# Fitting a nanobody to a Rhizoctonia solani DRBM domain

How can one binder suit a surface that mixes exposed hydrocarbon with both kinds of charge? This site, on a DRBM domain-containing protein from Rhizoctonia solani, has a helix carrying valine, glutamate and asparagine, beside a patch of valines and arginines. Covering the greasy parts sheds water, but any polar group covered with them needs a new partner.

Target sequence: MAGAYQFQSPTQYLTYHAQLQEWADRNHVLLEWQLLQTEYVNGVSVHSVCPSIAGNRVTWAVGRGRQMKHAKDASAEVLINTPGALSQALNGRG

Starting nanobody: DVQLQASGGGSVQAGGSLRLSCVASQNSSVFYQMGWYRQVPGSQRERVALIVNDYINYAGSVEGRFTISRDNAKNSIYLQMNNLKPEDSAVYYCRARDYDTYWGQGTQVTVSS

The two are predicted to dock like this:
């Protein structure tokens, strides 16, 4: 299941976030995003998020960014590039 | 303001080796991701090797030939490139990420047949 989608280098049109969503769609899993906090760093807002896969929060795959889209993309980058993480997320559903 | 300085590019014959270096202008331990991308004219940048938290990932085309490493005491990452092929010719960019993304200026690698 996790190997059915081949992750590739991101482009402006194919971000890590977009690839993770496509992986979720192909595996028929619900991918959601949890806003963990918004903090003020050096005069700017920074959002921290983690994904939920099939209802399970992946709290170690935290992404941070000045915009929600960037925070989600950073989280997706961590998750996609952590060996075995997506397979474990599928095994944890239910 | 973060700056990344990449160096070590050059020309080499196929089968040769090069070692790229990238030094960050600040404490590199704050980045959850540091790594290398490369780009040939007319193509988008492609991932070569990343360190993401404690994990290393390589593009399949370089696995077994390239080795990425990180030295936080020197705020640096390195890319050891062995058994170079003409297909490895590209501008190599180092990249670091915290809540923002930072790119170095590229270093040219040219591999002759």
């Amino acid at each position: 299941m996790a190997g059915a989608y081949q992750f590739q280098s991101p482009t402006q049109y194919l971000t890590y976030h977009a690839q993770l969503q496509e992986w979720a769609d192909r595996n028929h899993v619900l991918l959601e995003w949890q806003l963990l906090q918004t903090e003020y760093v050096n005069g700017v807002s920074v959002h921290s998020v983690c994904p939920s896969i099939a209802g399970n929060r992946v709290t170690w795959a935290v992404g941070r960014g000045r915009q929600m889209k960037h925070a989600k993309d950073a989280s997706a980058e961590v998750l996609i590039n952590t060996p075995g993480a997506l397979s474990q997320a599928l095994n944890g559903r239910g | 303001d973060v700056q990344l300085q990449a160096s070590g590019g050059g020309s080499v014959q196929a089968g040769g080796s090069l070692r790229l270096s990238c030094v960050a202008s600040q404490n590199s331990s704050v980045f959850y991701q540091m790594g290398w991308y490369r780009q040939v004219p007319g193509s988008q940048r492609e991932r070569v090797a990343l360190i993401v938290n404690d994990y290393i990932n390589y593009a399949g085309s370089v696995e077994g030939r390239f080795t990425i490493s990180r030295d936080n005491a020197k705020n640096s990452i390195y890319l050891q490139m062995n058994n170079l092929k003409p297909e490895d010719s590209a501008v190599y960019y180092c990249r670091a990420r915290d809540y923002d993304t930072y790119w170095g200026q590229g270093t040219q690698v040219t591999v002759s047949s």

Numbering is sequential along each chain, with no antibody scheme. Every structure and every effect on binding here is a computational prediction, not a measurement.

Initially, the binder's Y32 (CDR1) and V52 (CDR2) cover target V78, while Y55 and N57 meet the helix's far end. In CDR3, R95 and R97 pair with target E77, Y99 lies across the valine and arginine patch, and D100 pairs with target R66. Each trial mutates the template, meaning the best design so far.

## Trial 1: V52I and D98Y

After V52I and D98Y, how does the binder compare with the template? It is predicted to bind far worse.

V52 rests against target V78 and N81, and CDR3's D98 grazes target R64. With both enlarged, the model cannot place the binder reliably, and neither mutation can be singled out.

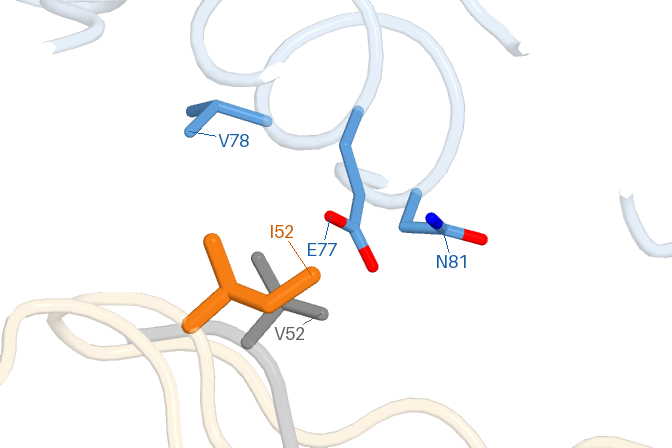
V52I near target E77, V78 and N81, with the old side chain gray, the new one orange and target residues blue. Only one of the repeated predictions is pictured each time, with dashes for its possible hydrogen bonds; some don't hold up in repeat predictions, and the text doesn't count them.

## Trial 2: S28T and M34V

Does the S28T, M34V variant bind less well than the template? Yes, far less well, by prediction.

Neither CDR1 residue holds a steady contact, so the interface does not explain why the binding mode becomes uncertain. Two β-branched replacements might disturb the loop or its support.

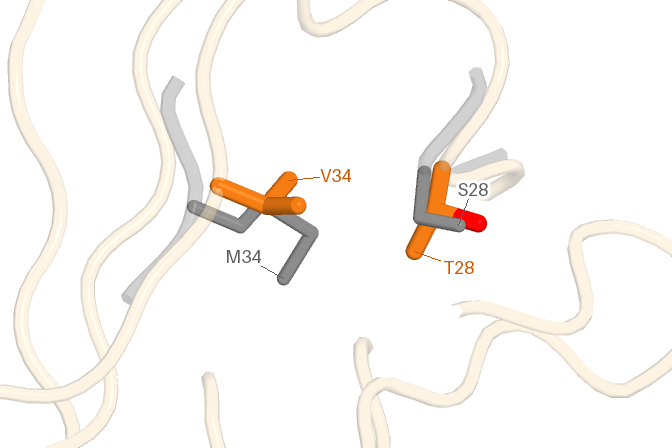
S28T and M34V, with no target residue close enough to draw.

## Trial 3: Y55K and D98Y

What should Y55K with D98Y do to target engagement? It is expected to weaken greatly.

The ring lying against target T82 and P83 becomes a flexible cation, the acid near target R64 becomes aromatic, and no dependable pose emerges. D98Y is shared with trial 1, which makes it a suspect without proving it responsible.

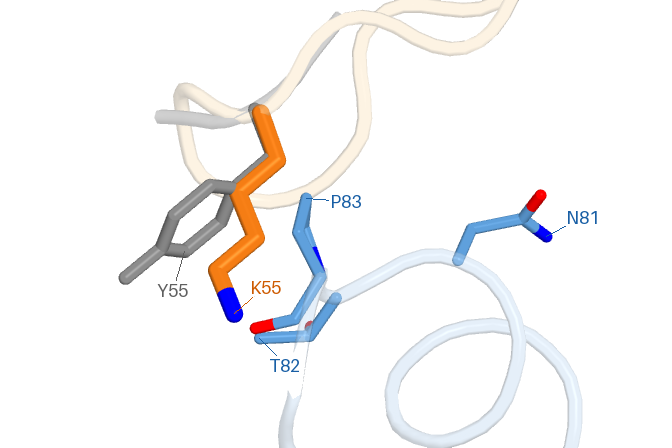
Y55K laid onto the earlier design's pose, near target N81, T82 and P83.

## Trial 4: Q33L and V52I

Would ordering Q33L with V52I give me a better binder? Yes, a far better one, according to the prediction.

CDR1's Q33 only brushes target E77, whereas leucine packs against it. I52 keeps valine's partners, target V78 and N81. Extra hydrocarbon may fit the helix more snugly, though the credit belongs to the pair.

Binder R97 also gains a hydrogen bond to the backbone of target R64. Binder Y32 loses its contacts with target A74 and E77, and framework Y37 its hydrogen bond to target Y16. This variant becomes the template.

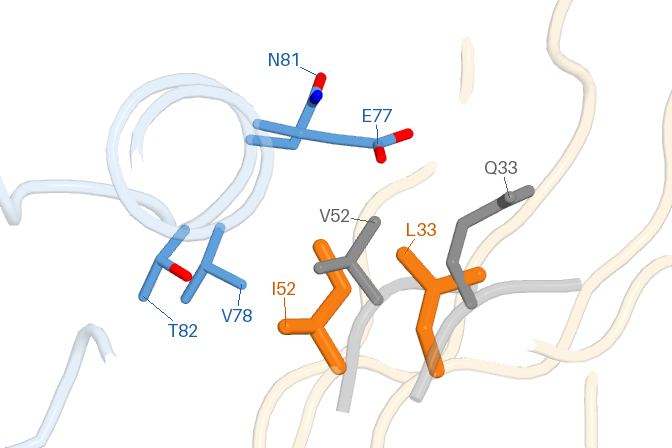
V52I and Q33L beside target E77, V78, N81 and T82.

## Trial 5: R97Y and Y99I

Does the binder do better with R97Y and Y99I? No, predicted binding is far worse.

The pair removes both the arginine bonded to target R64's backbone and the ring spanning target V41, V46, R64 and R66. The model finds no convincing arrangement, and either loss could be the cause.

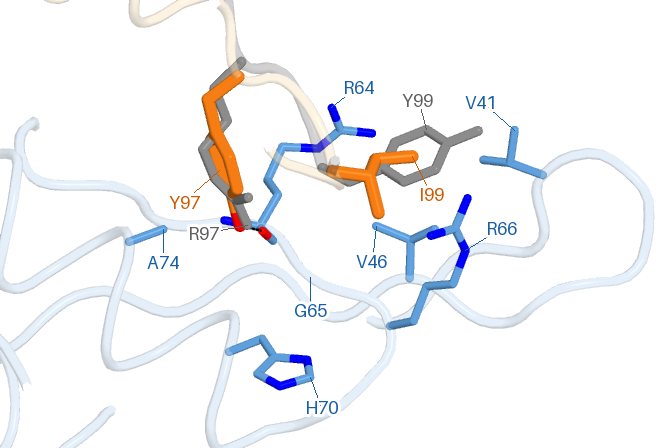
Y99I and R97Y with target V41, V46, R64, G65, R66, H70 and A74.

## Trial 6: D98Y

How does D98Y alone compare with the template? It is predicted to bind worse.

Tyrosine lies against target R64, which aspartate only skims, but binder N57 stops packing against target N81. The added contact may not repay that loss, or the removal of a negative charge near an arginine.

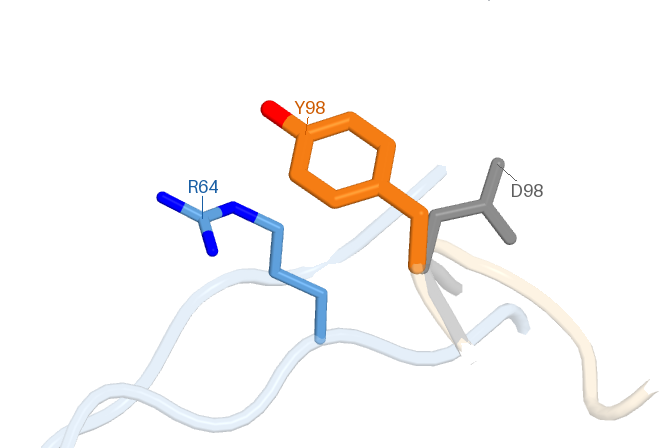
D98Y next to target R64.

## Trial 7: R97S

Does the R97S variant bind less well? Yes, computed binding falls sharply.

The hydrogen bond to target R64's backbone disappears, serine makes no lasting contact, and the binder shifts. Arginine's long reach and hydrogen-bond donors probably help to hold CDR3 in position.

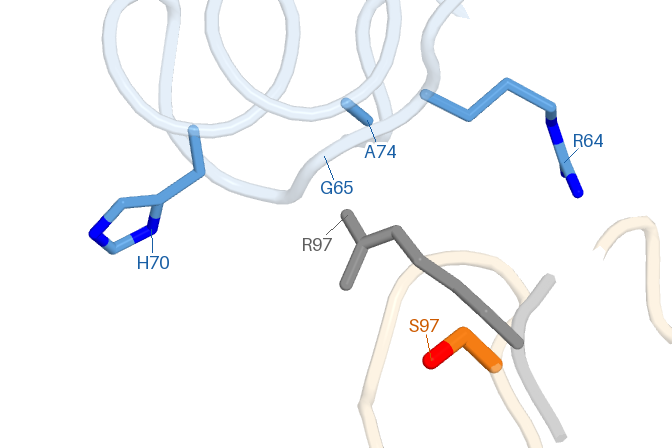
R97S with target R64, G65, H70 and A74.

## Trial 8: Y32F and Y99K

What is the likely consequence of Y32F with Y99K? Much weaker engagement is predicted.

Residue 32, against target V78, loses only a hydroxyl, while residue 99 brings a positive charge toward target R64 and R66. The second change looks harsher, but the unresolved pose cannot separate them.

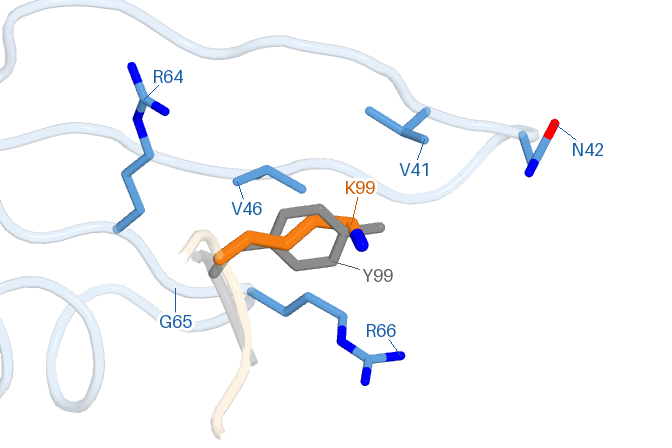
Y99K among target V41, N42, V46, R64, G65 and R66.

## Trial 9: Y32F and I52V

Would ordering Y32F with I52V improve on what I have? No, expect a far worse binder.

Both residues cover target V78, and trimming a hydroxyl from one and a carbon from the other leaves no trustworthy pose. The fit there may be sensitive, although this does not isolate the value of I52.

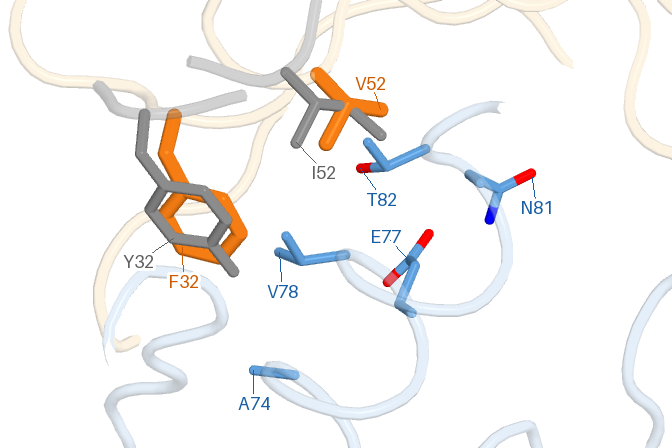
I52V and Y32F with target A74, E77, V78, N81 and T82.

## Trial 10: R97W

Is binding better with R97W? No, it is modelled as far worse.

Tryptophan replaces the arginine that bonds to target R64's backbone, and the binder no longer docks convincingly. Since small serine also fares badly, bulk alone seems no substitute for a flexible, charged donor.

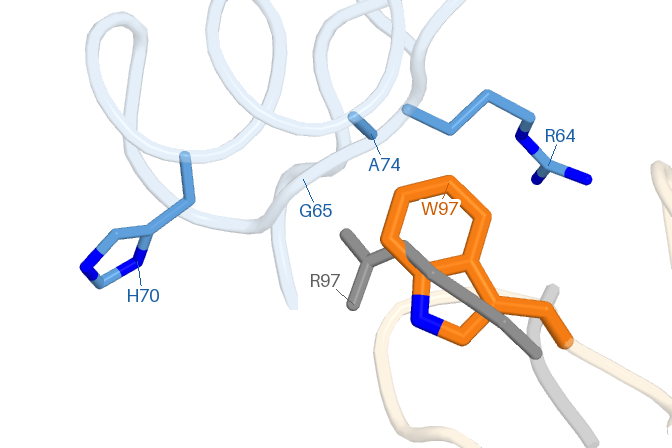
R97W with target R64, G65, H70 and A74.

## Trial 11: Y55V

After Y55V, how does binding compare with the template's? It is predicted to be comparable.

Valine only just reaches target T82 and P83, where tyrosine sits firmly, and binder I52 loses contact with target N81. The ring apparently contributes little. With no gain, the template keeps Y55.

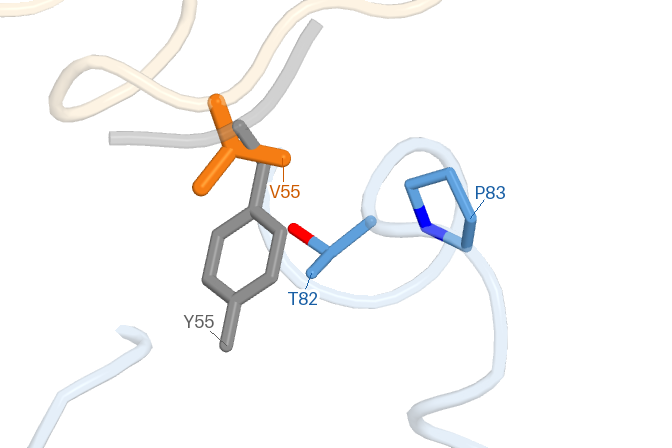
Y55V beside target T82 and P83.

## Trial 12: N57D

Does the N57D variant bind less well? Yes, much less well in the model.

N57 nestles against target N81 and hydrogen-bonds to its backbone; with aspartate, the placement becomes unreliable. Aspartate has nearly the same shape but cannot donate a hydrogen bond, and its charge may sit badly among the carbonyls at a helix's end.

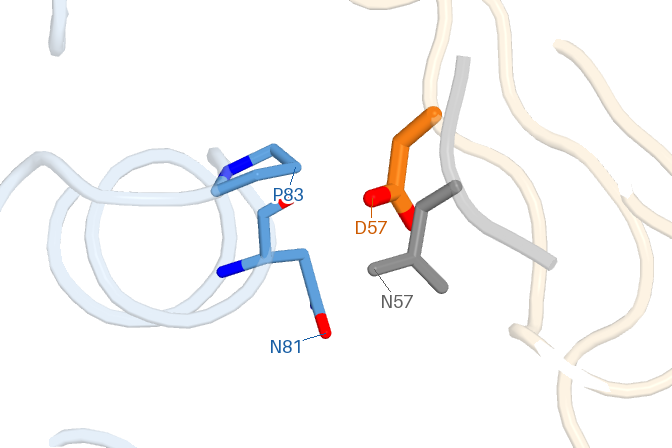
N57D near target N81 and P83.

## Trial 13: N53L and N57H

What should N53L with N57H do to engagement? A large weakening is expected.

CDR2's N53 lightly touches target W60 and V78, so leucine would bring hydrocarbon to a nonpolar spot. Histidine, however, may not reproduce N57's bond to target N81. No firm pose results, and the two effects remain entangled.

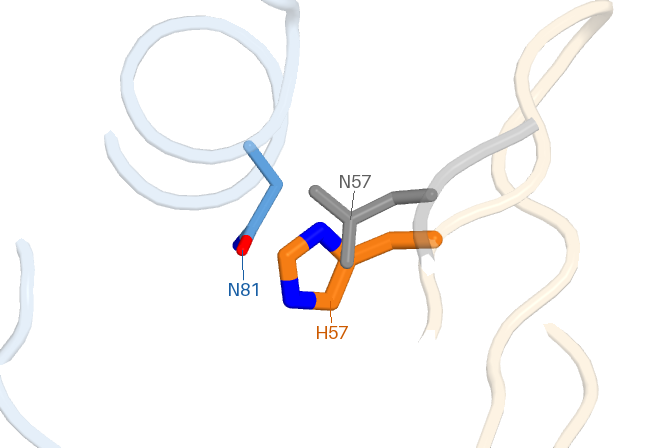
N57H next to target N81.

## Trial 14: Y55K

Would ordering Y55K alone give me a better binder? Yes, the prediction is a better one.

Lysine gives up tyrosine's packing against target T82 and P83, keeping only a faint touch on T82. The contacts do not explain the gain, though a soluble side chain may suit this edge. Trial 3 included the same mutation, but with D98Y and on the starting design. Y55K joins the template.

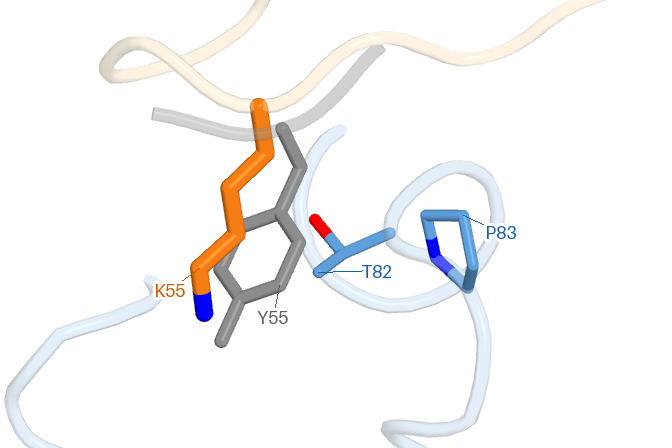
Y55K beside target T82 and P83.

## Trial 15: Y99R

Does the binder bind better with Y99R? No, far worse by prediction.

This time residue 99 changes alone, and the model still cannot settle on a complex. Tyrosine's flat, neutral ring probably suits both target V41 and V46 and the side chains of target R64 and R66, which could repel another arginine.

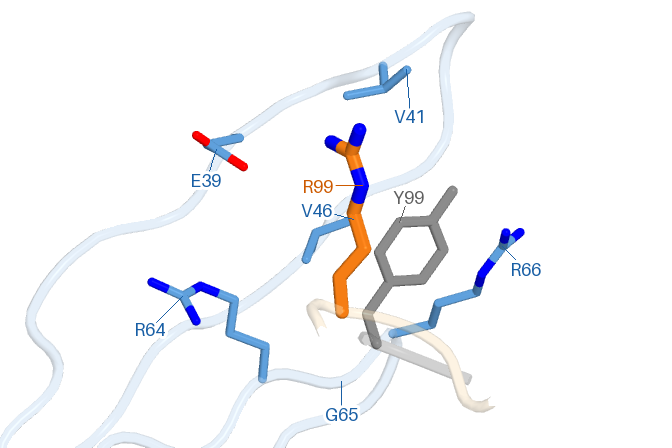
Y99R among target E39, V41, V46, R64, G65 and R66.

## Trial 16: I52L and D100E

How does the binder compare after I52L and D100E? Predicted binding is about the same.

Leucine keeps target N81 but loses V78. Glutamate preserves the salt bridge to target R66 and adds packing there. Binder K55 also settles against target T82, and binder R97 against target A74. The changes may be individually neutral or may cancel; neither is carried forward.

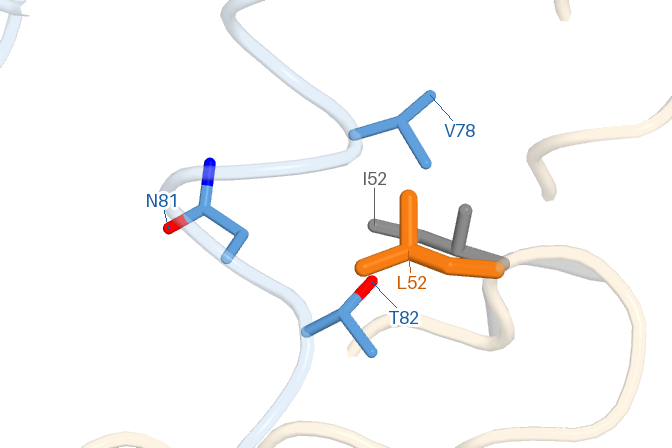
I52L with target V78, N81 and T82.

## Trial 17: R95K

Does the R95K variant bind less well? Yes, it is computed to bind far less well.

Lysine retains the salt bridge to target E77, and framework Y37, Q44 and R47 gain contacts with target Y16, T11 and S9, respectively. These contacts do not account for the drop. Arginine's broad, flat head may offer a geometry that charge alone cannot supply.

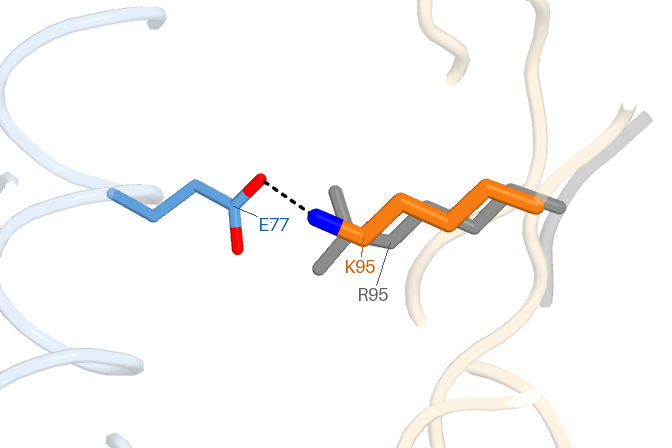
R95K facing target E77.

## Trial 18: R97Y and Y99L

What consequence should R97Y with Y99L have? Engagement is predicted to be far weaker.

As in trial 5, the arginine bonded to target R64's backbone and the ring over target V41 and V46 go together. Leucine in place of isoleucine does not restore a credible pose, and the blame again cannot be divided.

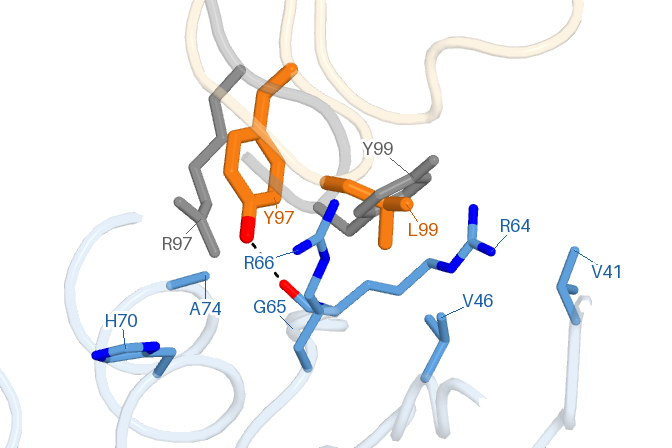
Y99L and R97Y with target V41, V46, R64, G65, R66, H70 and A74.

## What the target wants

The best design comes from trial 14 and carries Q33L, V52I and Y55K. Its interface is confidently modelled, and it is predicted to bind far better than the start.

Final sequence: DVQLQASGGGSVQAGGSLRLSCVASQNSSVFYLMGWYRQVPGSQRERVALIINDKINYAGSVEGRFTISRDNAKNSIYLQMNNLKPEDSAVYYCRARDYDTYWGQGTQVTVSS

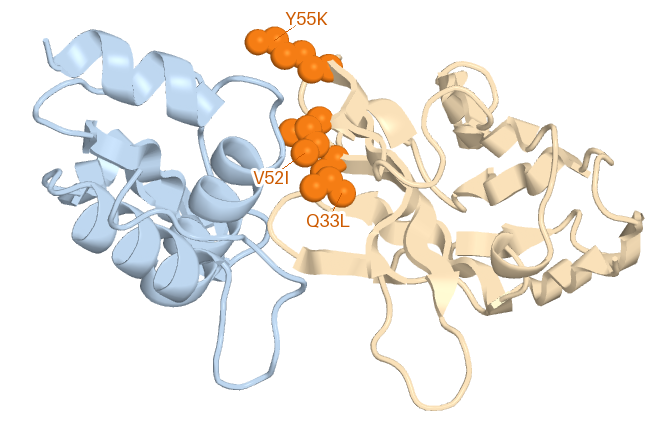
The final complex, with the target pale blue, the binder pale orange and side chains that differ from the start as orange spheres.

Along the target helix, the predictions favor close nonpolar packing: binder L33 against E77, I52 against V78 and N81, and Y32 against V78. The evidence for these comes from paired mutations. Binder R47 and L50 also contact target N81, but are untested.

The polar requirements look specific. The predictions favor arginine at binder position 95 for target E77, arginine at 97 for the backbone of target R64, and asparagine at 57 for target N81. Over the target's valines and arginines, they favor tyrosine at 99, flanked by D98 and by an acid at 100 that pairs with target R66. Position 55 is more forgiving, with lysine preferred.

They disfavor a positive charge at 99, tyrosine at 98, and serine or tryptophan at 97. Even the conservative R95K and N57D fare badly, and an added contact does not by itself mean better predicted binding.